Designing a minibinder against a DUF1398 protein

The surface covered by the binder combines helices, loops and a few strand positions, mixing aromatic side chains with polar and charged ones. It belongs to a DUF1398 domain-containing protein from a Chitinophagaceae bacterium. The binder has 64 residues, with an N-terminal loop followed by three helices. All structures and binding outcomes here are computed predictions, not measurements.

Target sequence: MQKLTSQQVREAEIRSSGQPFASYIKNLHQLGVDRYEVSLANGERKFTYSINQELVIPGNSTVRRHCSDVFELSAVAAAIARNKEGLTDYGKFLDEIAHAGVHTYTADVAGKQVIYNGKKVSEVYAEPIPSMDNE

Starting binder: MPWFDSEVNRRKMKKVANYGFDNGYSEEQILEVIDVAMSGSIPEAIIEAVYEEVKEERRRRKRQ

Computed backbone of the complex, before any changes:
């Protein structure tokens, strides 16, 4: 198994543009990615593949987000609901969950779920990734 | 859910890209204004893909 490269991730992102999130997850799974974690404060993405190997991609230089140290689970759930209804763009969504105390989220590629994490290990909110139609 | 499942994101990025094209912005300027409009939340590869898609859509409209 070869090392995962940032170019491979970039190509998976391009292929997934305009497609459901599950399509991106499928493309990452085909590359051998087990999960990735996103830092809300700086946008850094850390991909885990081949058991314990990691690829770290820095966030866009424009990312600068304050994450509250108070985890408010109901506010996280509400922000997710608003985003699913199309009321917020992704930047606004990230601002809302950061204010609600989320510091990172983990896309569990193998387990097909997204885990939103507060500062403390006990502060978690998980949601399943919807299945893809015929993909 | 993350950025892929929202029409809002694509619509906003395309609106900003078209504004840039309409006002004579360079490629670099258009990519930057999209990135800023989305608060740095969108991977650069996606921003570039949206830029190219809008550019091609505009090119097709001019040929019609």
């Amino acid at each position: 198994m070869q090392k995962l490269t940032s170019q491979q991730v970039r190509e998976a992102e391009i292929r997934s543009s305009g497609q459901p999130f599950a399509s991106y997850i499928k493309n990452l799974h085909q590359l051998g990615v087990d999960r990735y974690e996103v830092s809300l404060a700086n946008g850094e993405r850390k991909f885990t593949y081949s058991i314990n190997q990691e690829l770290v991609i820095p966030g866009n230089s424009t990312v600068r987000r304050h994450c509250s140290d108070v985890f408010e689970l109901s506010a996280v759930a509400a922000a997710i609901a608003r985003n699913k209804e199309g009321l917020t763009d992704y930047g606004k969504f990230l601002d809302e969950i950061a204010h609600a105390g989320v510091h990172t989220y983990t896309a569990d590629v193998a387990g097909k779920q997204v885990i939103y994490n507060g500062k403390k290990v006990s502060e978690v909110y998980a949601e399943p990734i919807p299945s893809m139609d015929n993909e | 859910m993350p950025w892929f499942d929202s029409e809002v994101n694509r619509r906003k990025m395309k609106k900003v890209a078209n504004y840039g094209f309409d006002n004579g912005y360079s490629e670099e300027q258009i990519l930057e204004v999209i990135d800023v409009a989305m608060s740095g939340s969108i991977p650069e590869a996606i921003i570039e893909a949206v830029y190219e898609e809008v550019k091609e859509e505009r090119r097709r409209r001019k040929r019609q």

Each trial mutates the working design, the best so far, and is compared with it.

Problem 1. Rate aspartate in place of binder Ser41: is it predicted to help, hurt or be neutral?

Solution. It helps. This loop serine touches target Tyr90 and hydrogen-bonds to the Gly91 backbone. Aspartate keeps the Tyr90 contact and trades the hydrogen bond for a salt bridge with target Arg65. The charge pairing probably outweighs that loss and a few others nearby. Asp41 joins the working design.

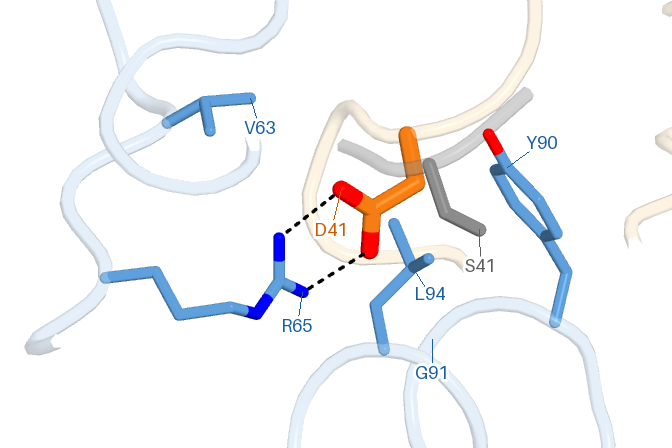
Aspartate in place of binder Ser41 near target Arg65, Tyr90 and Gly91, with the old side chain gray, the new one orange and target residues blue. These views use one predicted model apiece and draw its polar contacts as dashes; the description keeps to bonds found in a majority of the models.

Problem 2. What is the expected outcome of isoleucine in place of binder Asp41 together with glutamine in place of Ala45?

Solution. Binding is likely much impaired, and no reliable complex emerges. Isoleucine cannot form the salt bridge to target Arg65, and glutamine adds bulk where the helix 3 alanine meets target Arg10 and Ile14. Either could be responsible, and both are dropped.

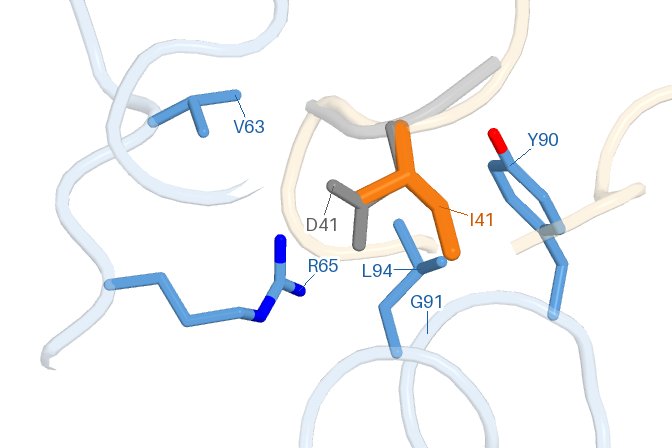
Isoleucine in place of binder Asp41, overlaid on the earlier pose near target Arg65 and Tyr90.

Problem 3. How does proline in place of binder Phe4 look for predicted binding?

Solution. Poor; binding deteriorates. In the working design, this N-terminal phenylalanine lies against target Tyr24 and Tyr90, whereas proline reaches only Tyr90. Binder Met1, Asp5 and Ile46 also lose contacts, though Pro2 gains a hydrogen bond. An aromatic ring spanning both tyrosines seems valuable, so Phe4 stays.

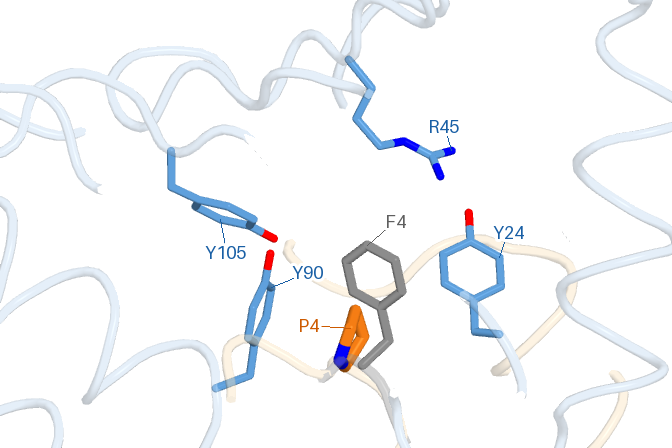
Proline in place of binder Phe4, with target Tyr24 and Tyr90.

Problem 4. With valine in place of binder Ala49 and leucine in place of Arg63, do we lose predicted affinity?

Solution. No, we gain it. Both positions are in helix 3. Alanine only grazes target Ser17, while the larger valine rests on Ile14 and Ser17. Neither residue at position 63 has a lasting target contact. Extra nonpolar packing is a plausible explanation, but the mutations are not tested separately. Both enter the working design.

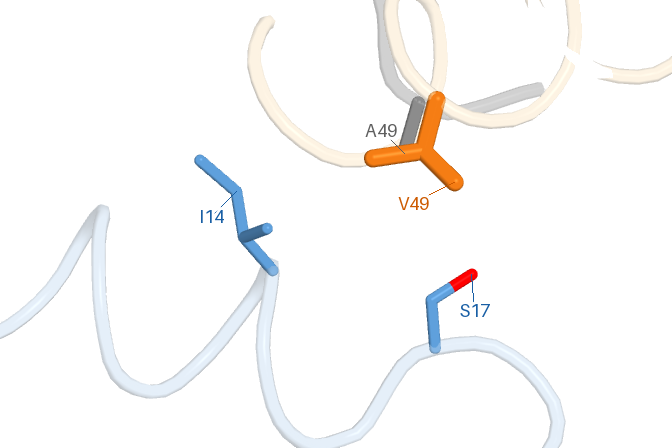
Valine in place of binder Ala49, with target Ile14 and Ser17.

Problem 5. What is the predicted binding consequence of arginine in place of binder Lys12?

Solution. Decline. From helix 1, either side chain forms a salt bridge with target Asp89, so the contacts do not explain the difference. Lys12 is retained.

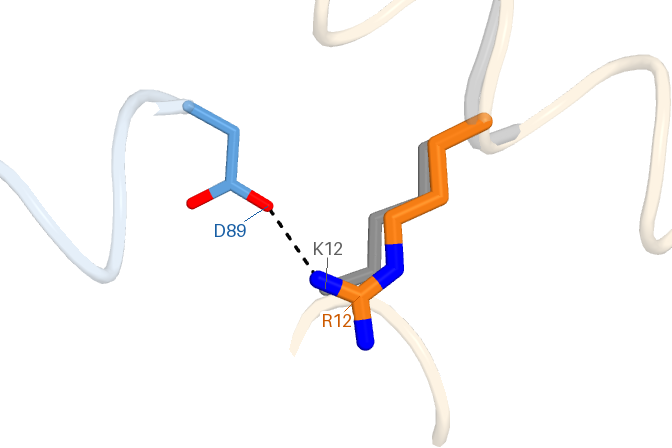
Arginine in place of binder Lys12, with target Asp89.

Problem 6. Would ordering arginine in place of binder Ala45 be expected to give a better binder?

Solution. No, a far worse one, with no dependable docking arrangement. Alanine nestles against target Arg10 and Ile14. A long side chain may not fit there, and its positive charge could repel that arginine. Ala45 stays.

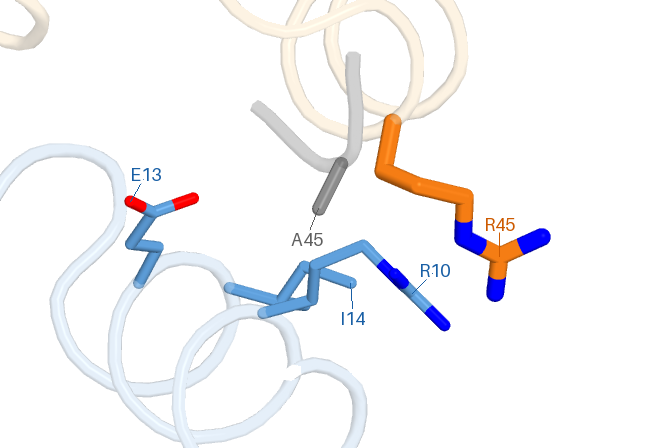
Arginine in place of binder Ala45, with target Arg10, Glu13 and Ile14.

Problem 7. Rate leucine in place of binder Gly40 together with tyrosine in place of Asp41: are they predicted to help, hurt or be neutral?

Solution. They hurt badly. Glycine skims target Asn60, Thr62 and Val63, while leucine presses on Ser61 and Val63. Tyrosine hydrogen-bonds to the target backbone from Leu40 to Gly43 and touches Arg65, Tyr90 and Leu94, but the salt bridge is gone. That loss, or crowding of the binder loop, may outweigh the new contacts. Neither mutation is kept.

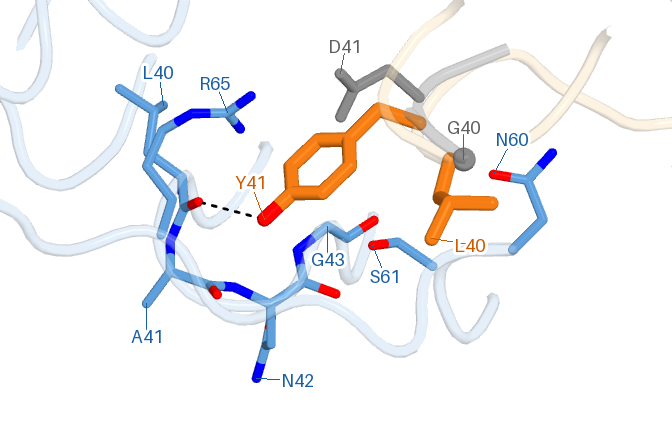
Leucine and tyrosine in place of binder Gly40 and Asp41, near target Leu40 to Gly43, Ser61 and Arg65.

Problem 8. What is the expected outcome of threonine in place of binder Pro2?

Solution. Binding is likely much impaired. Proline sits on a hydrophobic patch formed by target Phe21, Tyr105 and Val114. The more polar threonine leaves it and hydrogen-bonds to Asn83, while binder Met1 loses target Val114, Glu127 and Ile129. Despite new hydrogen bonds from binder Asp35 and Gly40, the N-terminus appears to need proline's anchoring, and Pro2 remains.

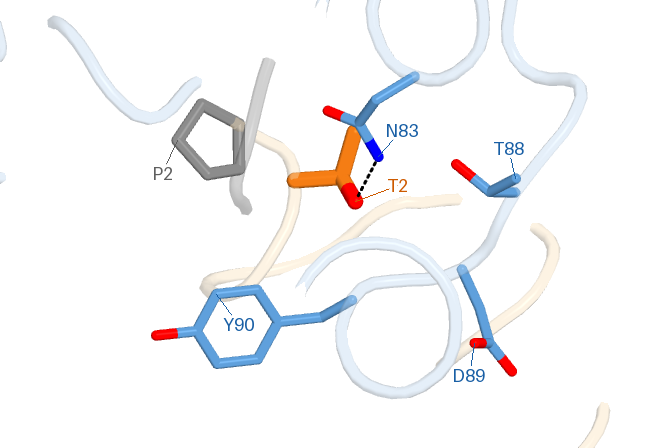
Threonine in place of binder Pro2 near target Asn83, with the old binder overlaid on the new pose.

Problem 9. How does tyrosine in place of binder Ala45 look for predicted binding?

Solution. Very poor. Tyrosine keeps alanine's contacts with target Arg10 and Ile14 and adds packing and a hydrogen bond with Glu13. However, binder Met1 loses target Glu127 and Pro130, and binder Trp3 loses Pro20. Bulk here may shift the whole binder, which would also fit the arginine and glutamine variants. Alanine is kept.

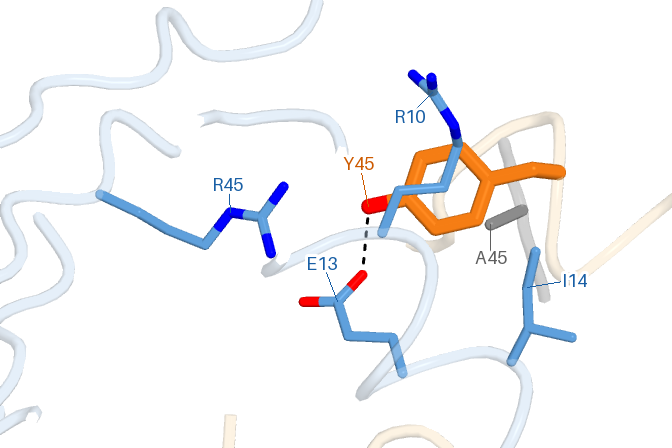
Tyrosine in place of binder Ala45, with target Arg10, Glu13 and Ile14.

Problem 10. With tryptophan in place of binder Gly40 and aspartate in place of Glu48, do we lose predicted affinity?

Solution. Yes, affinity falls. Tryptophan leans on target Asn60 and Val63, which glycine only brushes, and the shorter aspartate preserves the salt bridge from helix 3 to target Arg10. Binder Asp35 loses its hydrogen bond to Asn60. Loop crowding is possible, but the two effects cannot be separated. Both mutations are discarded.

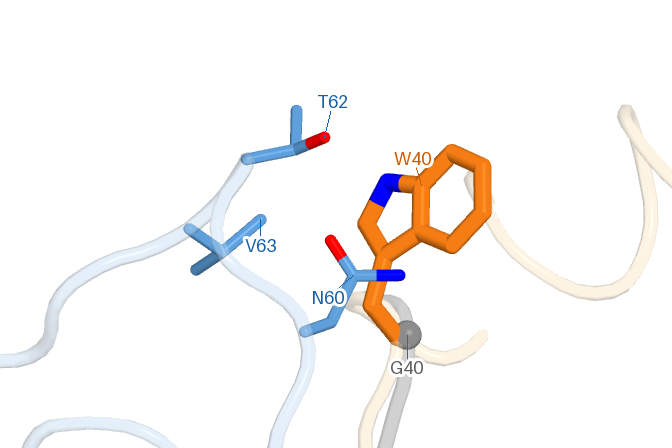
Tryptophan in place of binder Gly40, with target Asn60, Thr62 and Val63.

Problem 11. What is the predicted binding consequence of alanine in place of binder Val8 plus serine in place of Glu53?

Solution. Collapse. No trustworthy complex is obtained. Val8 in helix 1 covers target Gly86 and Asp89, whereas Glu53 in helix 3 hardly reaches target Ser17. Lost valine packing is the more obvious suspect, though unproven, and neither mutation is adopted.

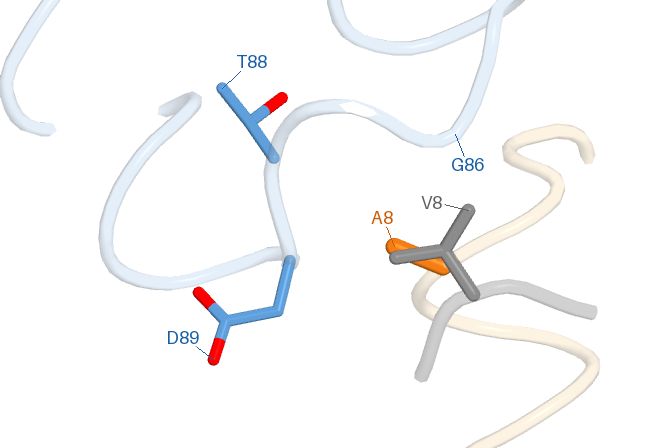
Alanine in place of binder Val8, with target Gly86 and Asp89.

Problem 12. Would ordering proline in place of binder Trp3 be expected to give a better binder?

Solution. No, a worse one. Tryptophan spreads across target Ser16, Pro20, Phe21 and Tyr24 and hydrogen-bonds to the Gln19 backbone. Proline, small and unable to donate a hydrogen bond, only skims Asn83. Binder Met1 and Pro2 also lose contacts, suggesting that the N-terminal residues support one another. Trp3 stays.

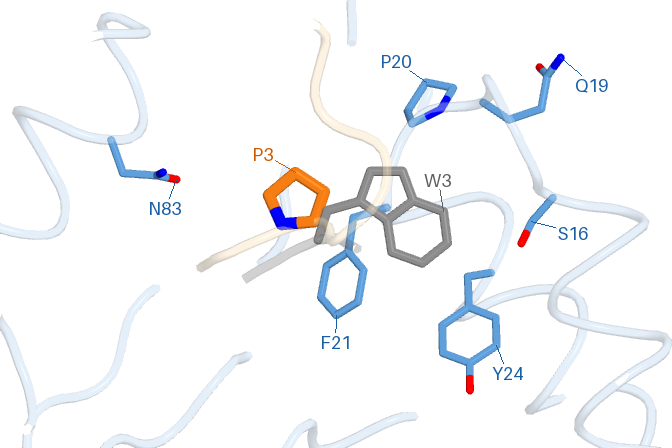
Proline in place of binder Trp3, with target Ser16, Gln19, Pro20, Phe21, Tyr24 and Asn83.

Problem 13. Rate aspartate in place of binder Glu44: is it predicted to help, hurt or be neutral?

Solution. It is neutral. Either acid at this helix 3 position makes only glancing contact with target Arg10, so length probably matters little. The working design is unchanged.

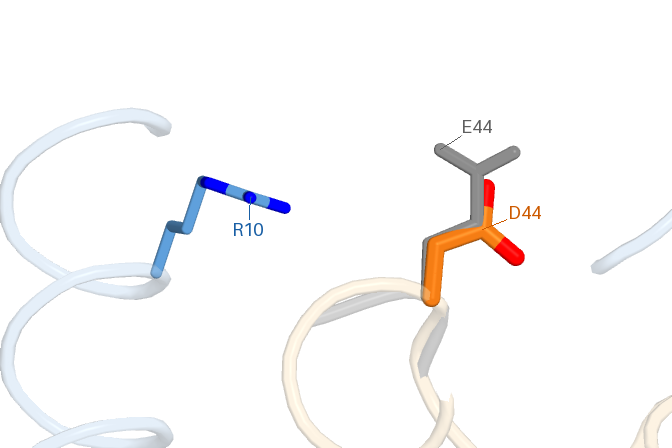
Aspartate in place of binder Glu44, with target Arg10.

Problem 14. What is the expected outcome of aspartate in place of binder Asn9?

Solution. Binding is likely improved. Both side chains, in helix 1, touch target Asp89 and Tyr90 and hydrogen-bond to the Tyr90 backbone. Aspartate also brings a like charge near Asp89, normally a penalty. At target Ser17, binder Ile46 gains contact and binder Asp5 loses it. These contacts do not clearly explain the gain. Asp9 joins the working design.

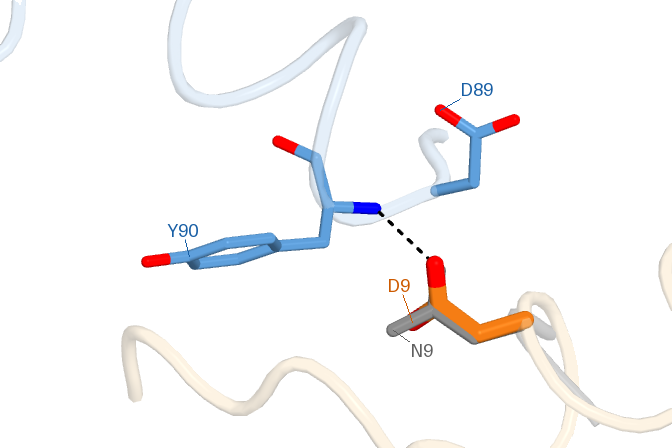
Aspartate in place of binder Asn9, with target Asp89 and Tyr90.

Problem 15. How does tryptophan in place of binder Phe4 look for predicted binding?

Solution. Unremarkable, with binding about the same. Tryptophan spans target Tyr24 and Tyr90 as phenylalanine does, so either aromatic seems adequate. Phe4 is retained.

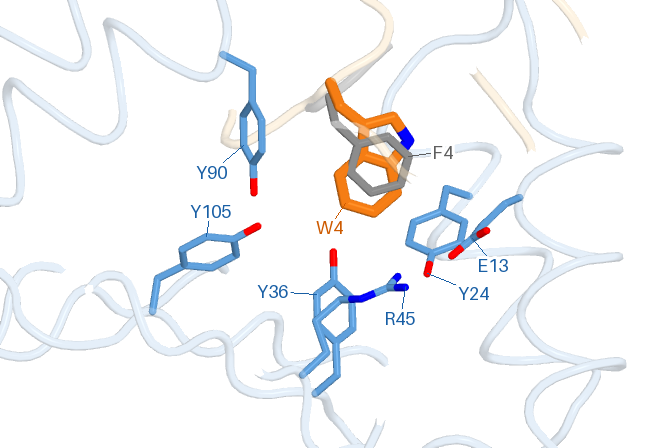
Tryptophan in place of binder Phe4, with target Tyr24 and Tyr90.

Problem 16. With tyrosine in place of binder Asp5, do we lose predicted affinity?

Solution. Yes, affinity falls. This loop aspartate hydrogen-bonds to the backbone of target Gly18. Tyrosine instead packs against and hydrogen-bonds to target Ser17, while binder Arg10 loses Ser17 and Gly18, and binder Ile46 loses Ser17. The ring apparently displaces useful neighbors, so Asp5 stays.

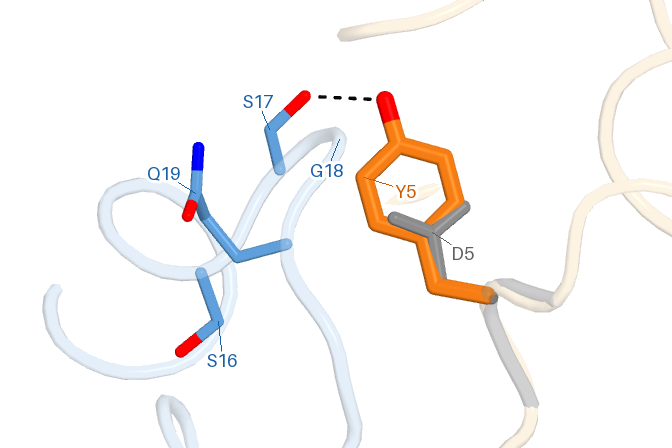
Tyrosine in place of binder Asp5, with target Ser17 and Gly18.

Problem 17. What is the predicted binding consequence of arginine in place of binder Glu44?

Solution. None. Like glutamate, arginine scarcely meets target Arg10. Tolerance of a reversed charge suggests that the position is peripheral. Glu44 remains.

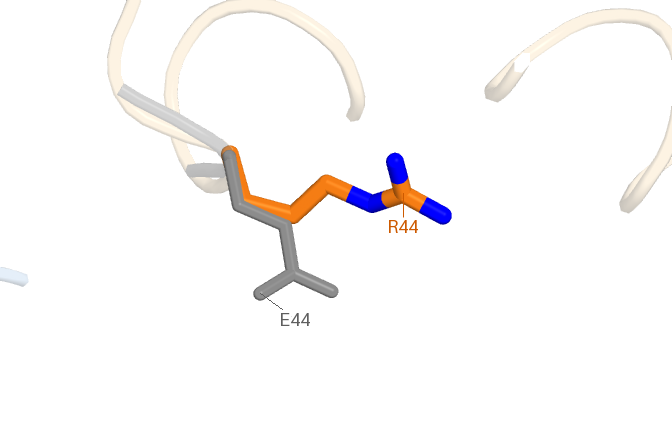
Arginine in place of binder Glu44, with no target residue near enough to draw.

The best design overall comes from trial 14 and carries Asp9, Asp41, Val49 and Leu63. It is predicted to bind far better than the starting binder, with a confidently modelled interface.

Final binder: MPWFDSEVDRRKMKKVANYGFDNGYSEEQILEVIDVAMSGDIPEAIIEVVYEEVKEERRRRKLQ

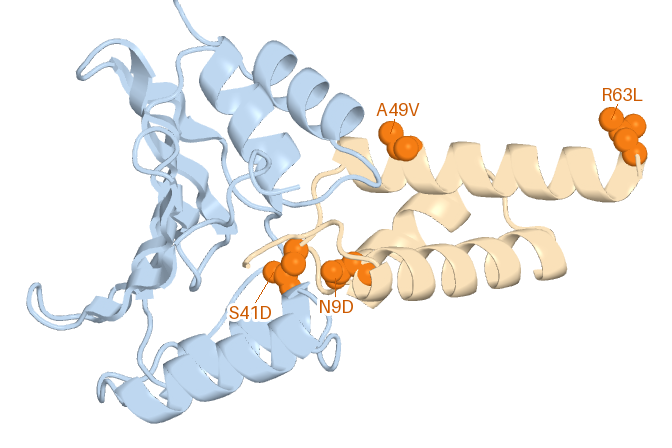
The final complex, with the target pale blue, the binder pale orange and side chains that differ from the start as orange spheres.

The predictions favor a hydrophobic binder N-terminus: Met1 and Pro2 on the patch around target Phe21 and Val114, Trp3 over target Pro20, Phe21 and Tyr24, and an aromatic at position 4 spanning target Tyr24 and Tyr90. They favor aspartate at binder position 5 beside target Gly18 and at 41 opposite target Arg65. Around target Asp89 and Tyr90, the preferred binder set is Val8, Asp9 and Lys12. Along helix 3, the best model has a small Ala45, Glu48 paired with target Arg10, and Val49 on target Ile14, while position 44 accepts either charge.

The predictions argue against bulk at binder positions 5 and 45, proline at 3 or 4, threonine at 2 and arginine at 12. Large residues at 40, loss of the acid at 41 and shrinking Val8 also look unfavorable, although each is seen only alongside another mutation.